# Varying a minibinder against xanthine phosphoribosyltransferase

The target is xanthine phosphoribosyltransferase from Oceanospirillales.

Target sequence: MAEAADHQGSYHQEMHISWEEFHRDARALAEMLKDREWKGMLAITRGGLGPATVLSRELDITHVDTICITSYDHQDQGELQLLKSISLEDGGEGWLVVDDLVDTGKTIQLVKEILPQAHVAALYAKPKGEDMADTYLTRVDQKCWVFFPWEE

Starting binder sequence: SNSMSIRELIDSLSPPKKYKEELKKYFEKKGYDLDKKLNEKEIEKIYDIIDDLLEGKQEIHSRRIGQ

The predicted pose of the binder on its target:
């Protein structure tokens, strides 16, 4: 018989990221990406904007743009919608796409439908989406809610 | 200890308040009494449902339009 205490690990975990921790983590992610040169970078808005600020500096990338993906919170569905895309040659080969967190990978799935050759990086990845990210710094528990400093 | 309601279970969760309210609406729409005290077996089933409903929700949260 499973006790109620064994289930208190469901969505009760929190991870609060300070601005200092975010900066340190973003620089660590940049170190993982320095082994190649990038034609440009795209931030997935809005969560990718913070990491893109640090990464563009650390990787010496001057061509920085955005890809705008949003969700509508209608009737518990939360469907992802592409609001702004970018047209890149060769399916985005040589481009770095940045987000803050990968949960189940639905955002990356949408990105790779339009930019199949782009490299997608994130700071944190949850197990169910980690295989969708090409690079990520830290794995976090699937049932952990991550609070970023710009959300506090 | 072994006697919690759905409302109490939801209120104890880590996600932001709006998702707790969405969960409450979900269970109400399905006919649950949010204030009925549950046994351990029922609590496990409610947590399983909640876990399924919250899966991927932070990714949706990160892309939200309008606050």
């Amino acid at each position: 018989m499973a006790e109620a205490a064994d289930h208190q690990g469901s969505y009760h975990q929190e991870m609060h990221i300070s601005w200092e921790e975010f900066h340190r983590d973003a620089r660590a992610l940049a170190e993982m990406l320095k082994d190649r040169e990038w034609k440009g970078m795209l931030a997935i808005t809005r969560g990718g904007l913070g990491p893109a600020t640090v990464l563009s500096r650390e990787l010496d990338i001057t061509h920085v743009d955005t890809i705008c993906i949003t969700s509508y919170d209608h009737q518990d569905q939360g469907e992802l919608q592409l609001l702004k895309s970018i047209s890149l040659e060769d399916g985005g080969e040589g481009w770095l796409v940045v987000d803050d967190l990968v949960d189940t990978g639905k955002t990356i799935q949408l990105v790779k439908e339009i930019l199949p050759q782009a490299h997608v990086a994130a700071l944190y990845a949850k197990p169910k989406g980690e295989d969708m990210a090409d690079t990520y710094l830290t794995r976090v528990d699937q049932k952990c809610w991550v609070f970023f400093p710009w959300e506090e | 200890s072994n006697s919690m309601s759905i409302r109490e279970l939801i209120d104890s969760l880590s996600p932001p308040k709006k998702y707790k309210e969405e969960l409450k609406k979900y269970f109400e729409k399905k006919g649950y009494d949010l204030d009925k005290k549950l046994n351990e077996k029922e609590i496990e089933k409610i947590y399983d449902i909640i876990d399924d409903l919250l899966e991927g929700k932070q990714e949706i949260h990160s892309r939200r339009i309008g606050q």

All structures and binding outcomes here were predicted by computer, and none was measured.

## Around target Trp145 and the Asp103 loop

The first variant, P16K/E22D/K57R, was predicted to impair binding. In the starting binder, Pro16 rested against target Trp145, Glu22 sat near the like-charged target Asp73 and Asp76, and Lys57 only grazed the surface. The variant could not be placed reliably, so the responsible swap remained unknown.

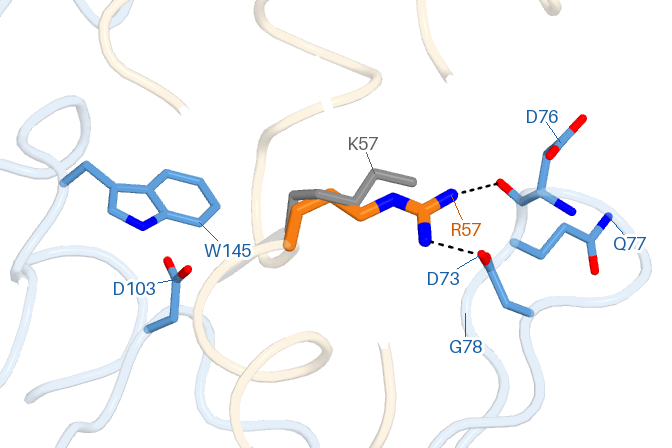
K57R near target Asp76, Asp103 and Trp145, with the old side chain gray, the new one orange and target residues blue. Dashes in these pictures mark polar contacts in a single prediction; the description keeps to bonds found in a majority of the models.

With G56T/Q58F/I65T, the modelled interaction got much weaker. Binder Gly56 had skimmed target Asp103 and Thr104, and Ile65 had touched target Thr70. Gln58, in the binder's fourth helix, had hydrogen-bonded to target Lys126 and the Val146 backbone. A phenylalanine ring cannot make those bonds, a plausible cost, though no dependable pose emerged.

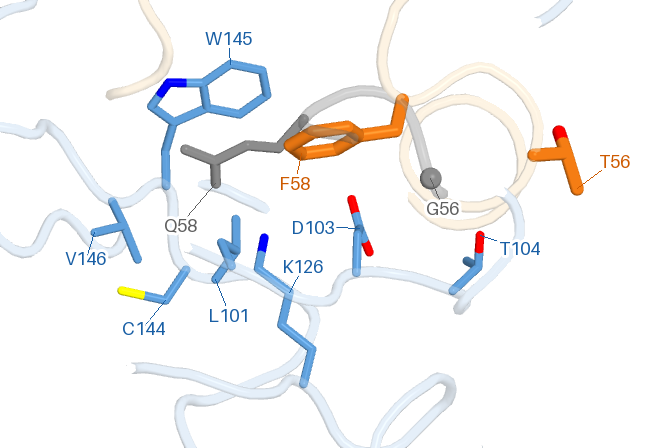
Q58F and G56T laid onto the earlier pose, near target Asp103, Lys126 and Val146.

L13Q/E55K/E59N was far inferior by the score. Binder Leu13 had leaned on target His12, Glu55 had formed a salt bridge with target Lys128, and Glu59 had hydrogen-bonded along the target backbone from Thr104 to Thr107. The new placement was uncertain, but Lys55 would face a like charge, and a shorter, neutral Asn59 would probably suit the backbone NH groups less than a carboxylate.

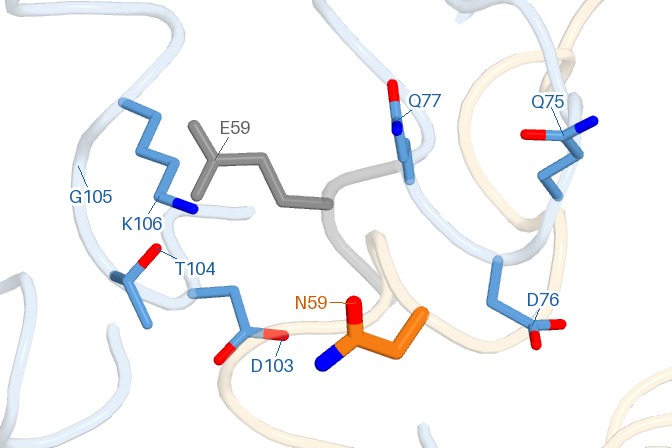
E59N laid onto the earlier pose, beside target Asp103 to Lys106.

Binding was predicted to weaken with E22N/Q58Y. Binder Asn22 removed a charge near the target's aspartates but made no lasting contact. Tyr58 lay against target Leu101, Trp145 and Phe148, giving up the hydrogen bonds to Lys126 and Val146. This suggested that aromatic contact was a poor substitute for polar bonds here.

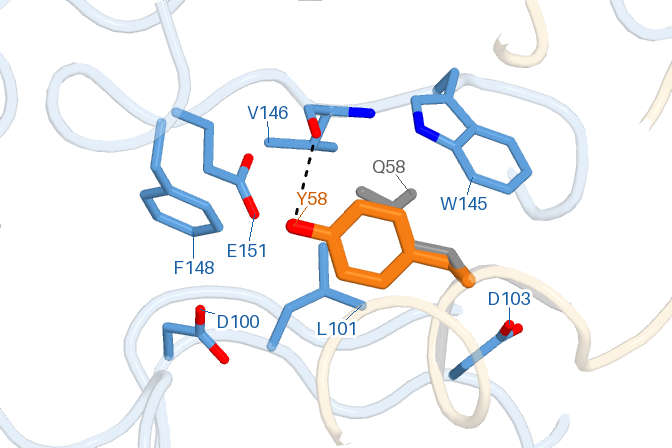
Q58Y among target Leu101, Trp145 and Phe148.

## The binder's first loop and fourth helix

S14D/E40M was predicted to impair binding severely. Ser14, in the binder's first loop, had hydrogen-bonded to the backbone of target Tyr11 and Gln13, while Glu40 had hardly reached the target's N-terminus. No reliable complex was found. An aspartate beside target Glu14 might be repelled, and it lacks serine's hydroxyl donor.

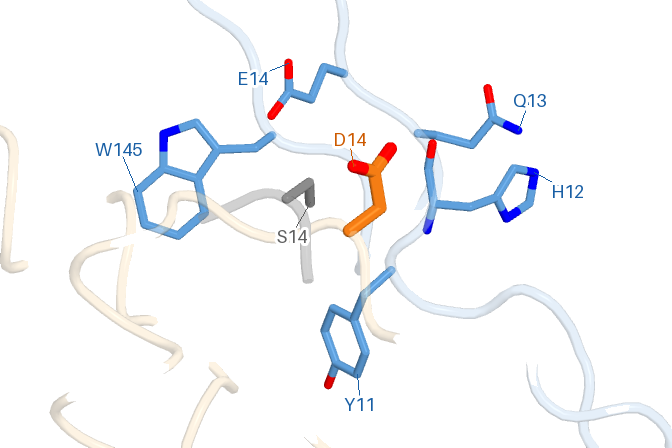
S14D beside target Tyr11 to Glu14.

Q58R/E59I/R64V was inferior by the score, and the binder adopted a different pose. Its Arg58 now paired with target Asp99, Ile59 moved to target Ser71, Gly78 and Leu80, and Val64 lost arginine's salt bridge to target Asp73. The new contacts apparently did not make up for abandoning the bonds of binder Gln58 and Glu59.

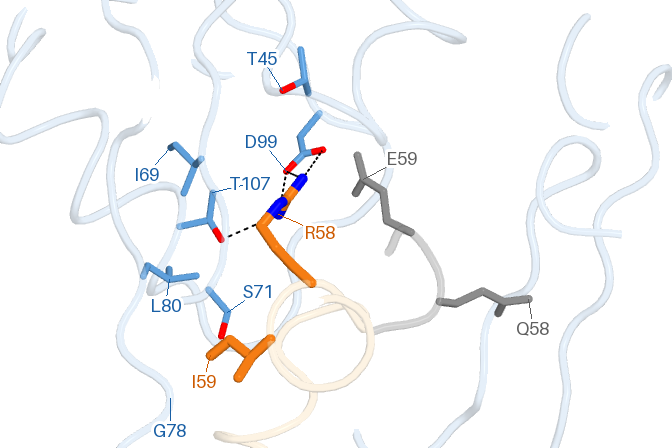
Q58R and E59I near target Ser71, Leu80 and Asp99, with the old binder laid onto the new pose.

The modelled interaction also got much weaker with E22Q/E59Y, which had no trustworthy pose. Binder Gln22 removed a charge near target Asp73 and Asp76, but Tyr59 put a bulky ring where a carboxylate had nestled into the target's Asp103 loop. The latter seemed the likelier cost.

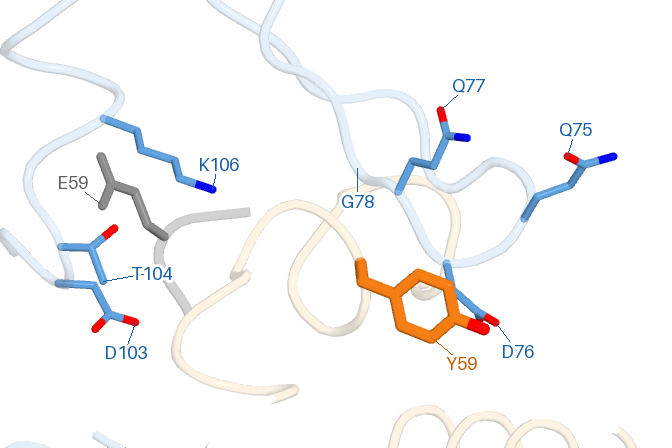
E59Y laid onto the earlier pose, near target Asp103, Thr104 and Lys106.

D51Q/Q58D/I60Q came out far inferior by the score. Binder Asp51 had bonded to target Ser10 and Lys143, and Ile60 had rested on target Leu80. Although the new pose was unresolved, Gln51 could not keep the salt bridge to Lys143, and Asp58 lacked an amide to donate a hydrogen bond to the target Val146 backbone.

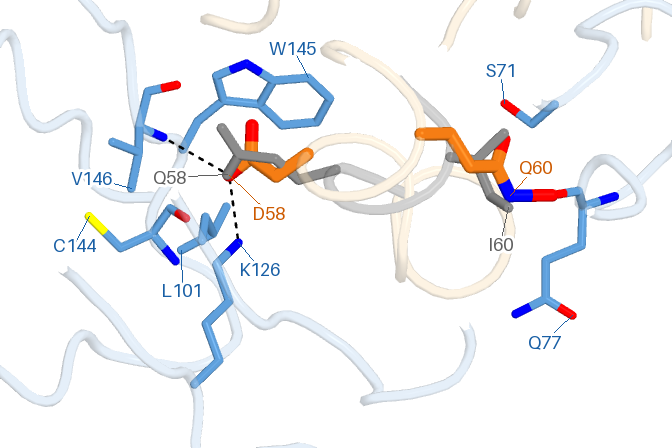
Q58D and I60Q near target Ser71, Lys126 and Val146.

## The rim beside target Trp145 and Thr104

K57A/H61Y was predicted to improve binding greatly and became the working design. Binder Ala57, like the lysine before it, only brushed target Asp103 and Trp145, while Tyr61 took over histidine's contact with Trp145. Binder Arg63 also gained contact with target Thr107. Such modest changes did not explain the size of the gain. Alanine may have steadied the helix, or the larger ring may have fitted the tryptophan better.

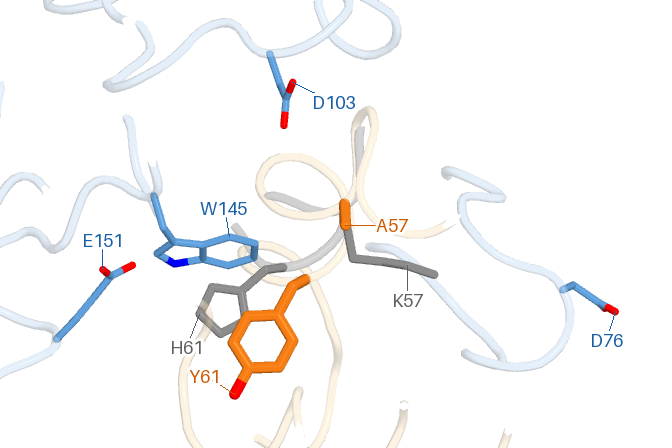
K57A and H61Y near target Asp103, Trp145 and Glu151.

Adding E40V/G56K made the modelled interaction much weaker and left its geometry uncertain. Binder Glu40 had no persistent target contact, and Gly56 lay just off target Asp103 and Thr104. Glycine permits backbone angles that other residues disfavor, so lysine may have strained the loop leading into the fourth helix.

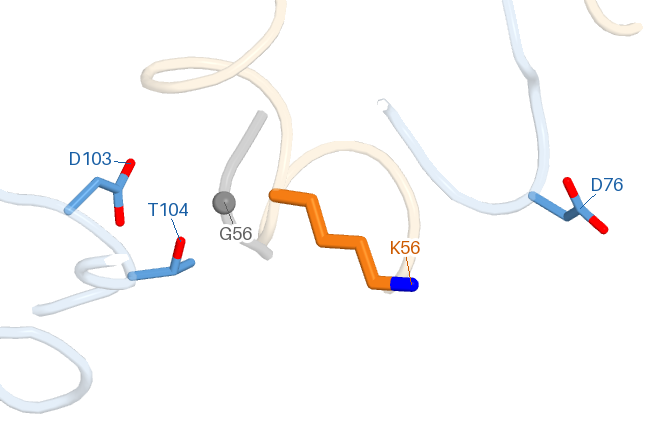
G56K near target Asp76, Asp103 and Thr104.

## The binder's tail and target Ser71

For P15S/R64S, the prediction was a large impairment of binding. Binder Ser15 retained little of proline's contact with target Trp145. Ser64 kept the backbone hydrogen bond to target Ser71, which needs no particular side chain, while binder Arg63 lost contact with target Thr107. Reduced nonpolar cover on the tryptophan may have contributed.

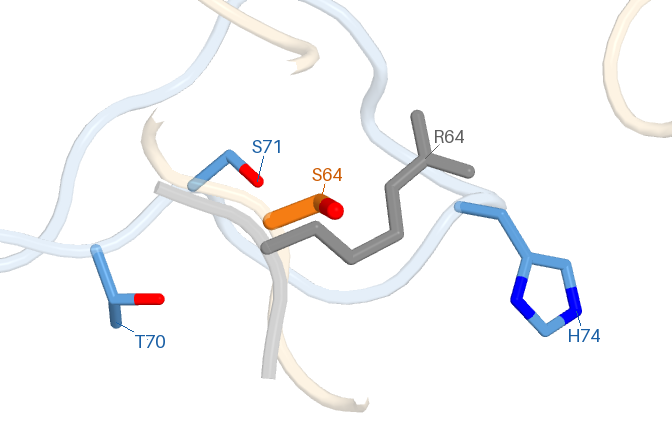
R64S near target Thr70, Ser71 and His74.

P16K/R63M was far inferior by the score, with a shifted pose. Binder Lys16 kept proline's contact with target Phe147 but lost Trp145. Met63 merely grazed target Gly78, whereas arginine had bonded to target Ser71 and Thr107 and formed a salt bridge with Asp99. Either swap could have mattered.

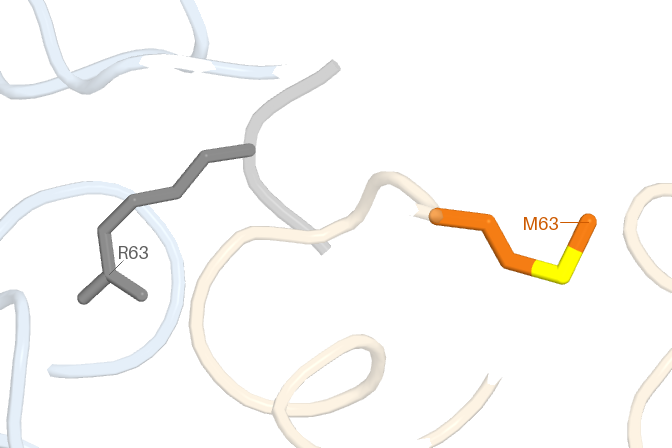
R63M with the old binder laid onto the new pose and no target residue close enough to draw.

N2I/K29S/R63L left predicted binding about unchanged and was not kept. Binder positions 2 and 29 made no steady contact before or after. The pose shifted, and Leu63 gave up arginine's bonds, only skimming target Gln77 and Gly78. The Asp99 salt bridge therefore seemed dispensable, which cast more suspicion on P16K in the previous variant.

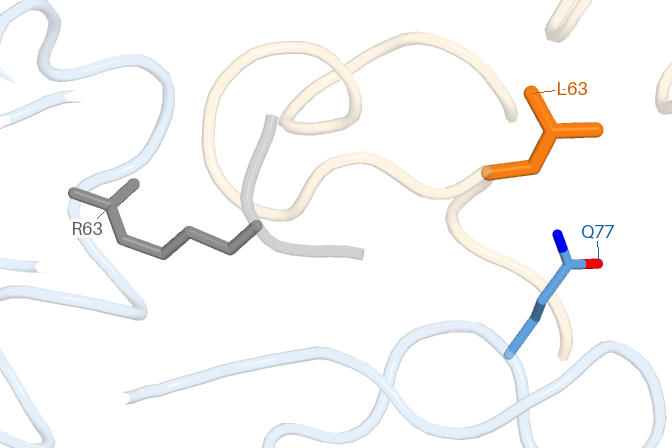
R63L near target Gln77, with the old binder laid onto the new pose.

## From target Tyr11 and Trp145 to Leu80

With E40Q/A57K/Y61H, the modelled interaction got much weaker. Binder Gln40 scarcely reached target His7, while the restored Lys57 and His61 both touched target Trp145. Binder Arg63 lost contact with target Thr107, and Arg64 lost its bond to target Ser71. This near reversal supported the Ala57 and Tyr61 pair without separating their roles.

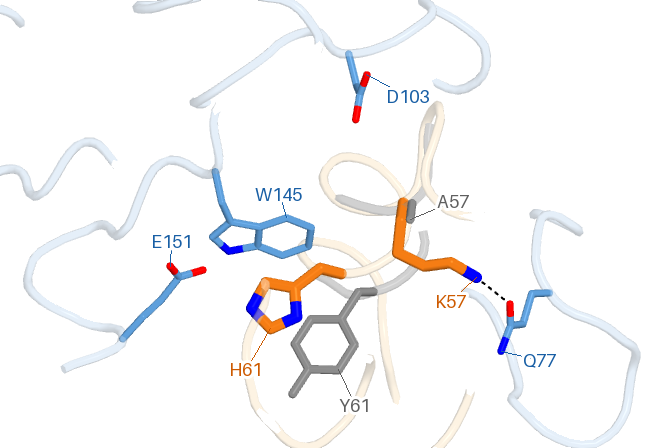
A57K and Y61H near target Asp103, Trp145 and Glu151.

P15I/G56F/I60E was predicted to impair binding heavily. Binder Ile15 added contact with target Tyr11, and Phe56 pressed against target Thr104 and Lys106, but Glu60 lost isoleucine's contacts with target Gly78 and Leu80. Binder Glu59 also lost contact with target Thr107 and sat near the like-charged Asp103. Bulk at position 56 may have disturbed its seating.

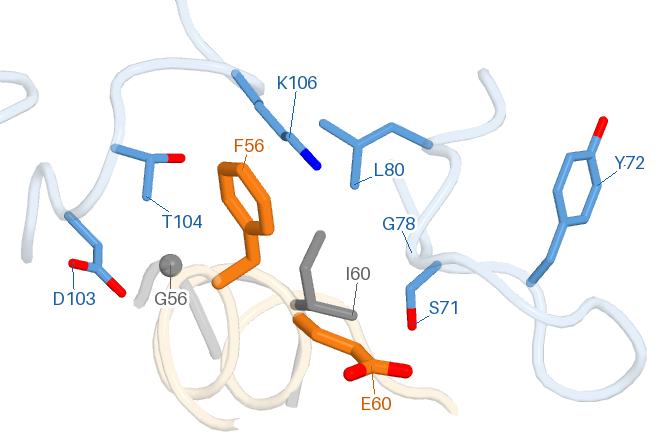
I60E and G56F near target Ser71, Leu80, Thr104 and Lys106.

N2Y/E44L/L54Y proved far inferior by the score. Binder Tyr2 and Leu44 made new contacts with the target's N-terminal residues, and Tyr54 extended leucine's contact with target Tyr11 to Lys143 and Trp145. Meanwhile, binder Ser14 and Glu59 lost hydrogen bonds to the backbone of target Gln13 and Gly105, respectively. The added bulk may have unsettled these established contacts.

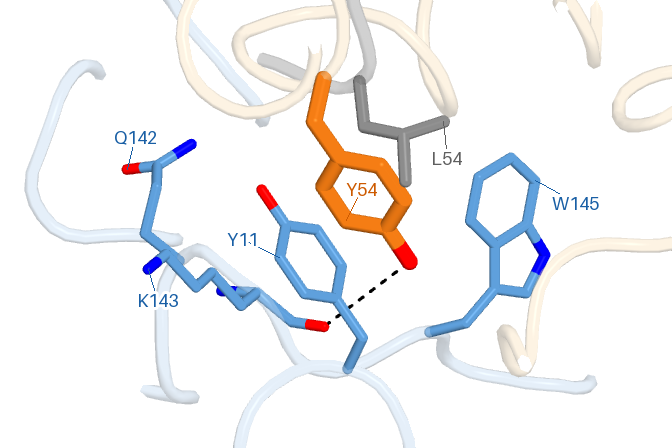
L54Y among target Tyr11, Lys143 and Trp145.

The modelled interaction got stronger with S14G/P15V/Q58N, which became the working design. Binder Gly14 shed serine's side-chain contacts but kept the backbone bond to target Tyr11. Val15 touched both target Tyr11 and Trp145, as isoleucine had in an inferior variant, so that contact alone did not explain the gain. Asn58 preserved glutamine's hydrogen bonds to target Lys126 and Val146 and added close contact with Lys126. The shorter amide may have fitted more snugly, but no swap was tested alone.

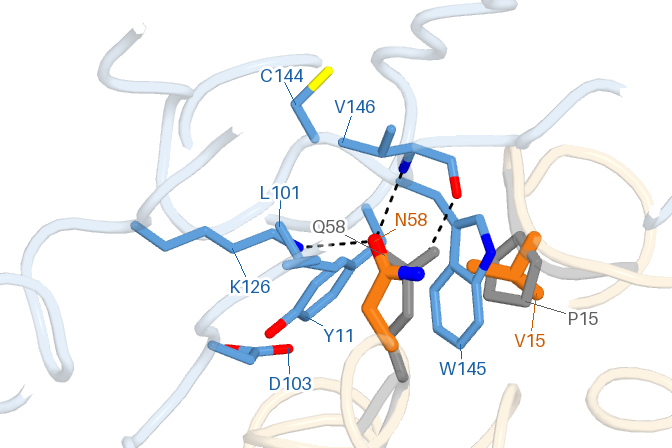
Q58N and P15V near target Tyr11, Lys126, Trp145 and Val146.

E44D/I60D made little difference to predicted binding and was not kept. Binder Asp44 gained contact with target His7, and Asp60 touched target Ser71 in place of isoleucine's contact with Leu80. A nonpolar side chain at position 60 thus appeared optional in this background.

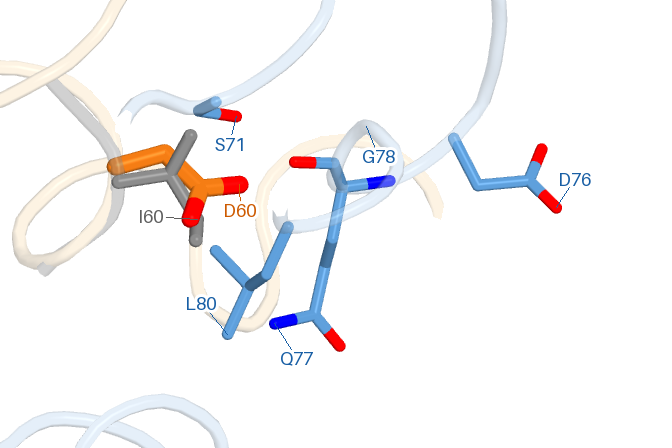
I60D near target Ser71, Gly78 and Leu80.

## What this target wants from a binder

The best design overall carried S14G/P15V/K57A/Q58N/H61Y. It had a confidently predicted interface and was far superior to the start by the score.

Final binder sequence: SNSMSIRELIDSLGVPKKYKEELKKYFEKKGYDLDKKLNEKEIEKIYDIIDDLLEGANEIYSRRIGQ

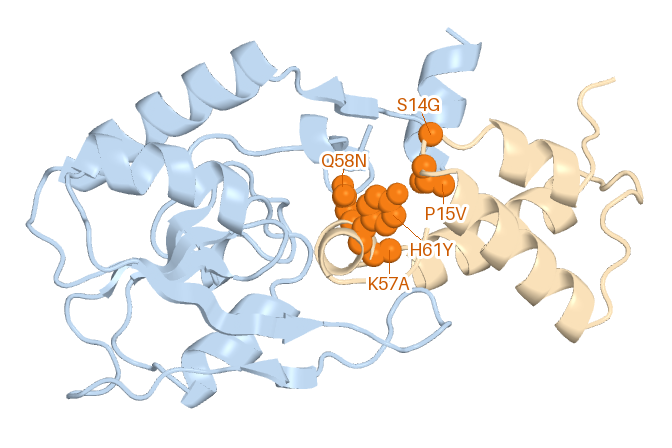
The final complex, with the target pale blue, the binder pale orange and side chains that differ from the start as orange spheres.

The predictions favor polar anchors in the binder's fourth helix: an amide at 58 for target Lys126 and the Val146 backbone, and glutamate at 59 for the target loop from Asp103 to Thr107. They also favor surrounding target Trp145 with nonpolar and aromatic side chains, supplied by binder Val15, Pro16, Tyr19, Ala57 and Tyr61. Binder Asp51 and Glu55 offer acidic partners to target Lys143 and Lys128, while Gly14, Tyr47 and Leu54 meet the target's stretch from Ser10 to His12. Binder positions 60 and 63 appear more negotiable, since each accepted a very different residue in one variant.

Because swaps always came in groups, the cautions are inferences. The predictions favor keeping Gly56 and Glu59, and avoiding aromatic or charged residues at 58, aspartate at 14, lysine at 16 and extra bulk added merely to touch more of the target.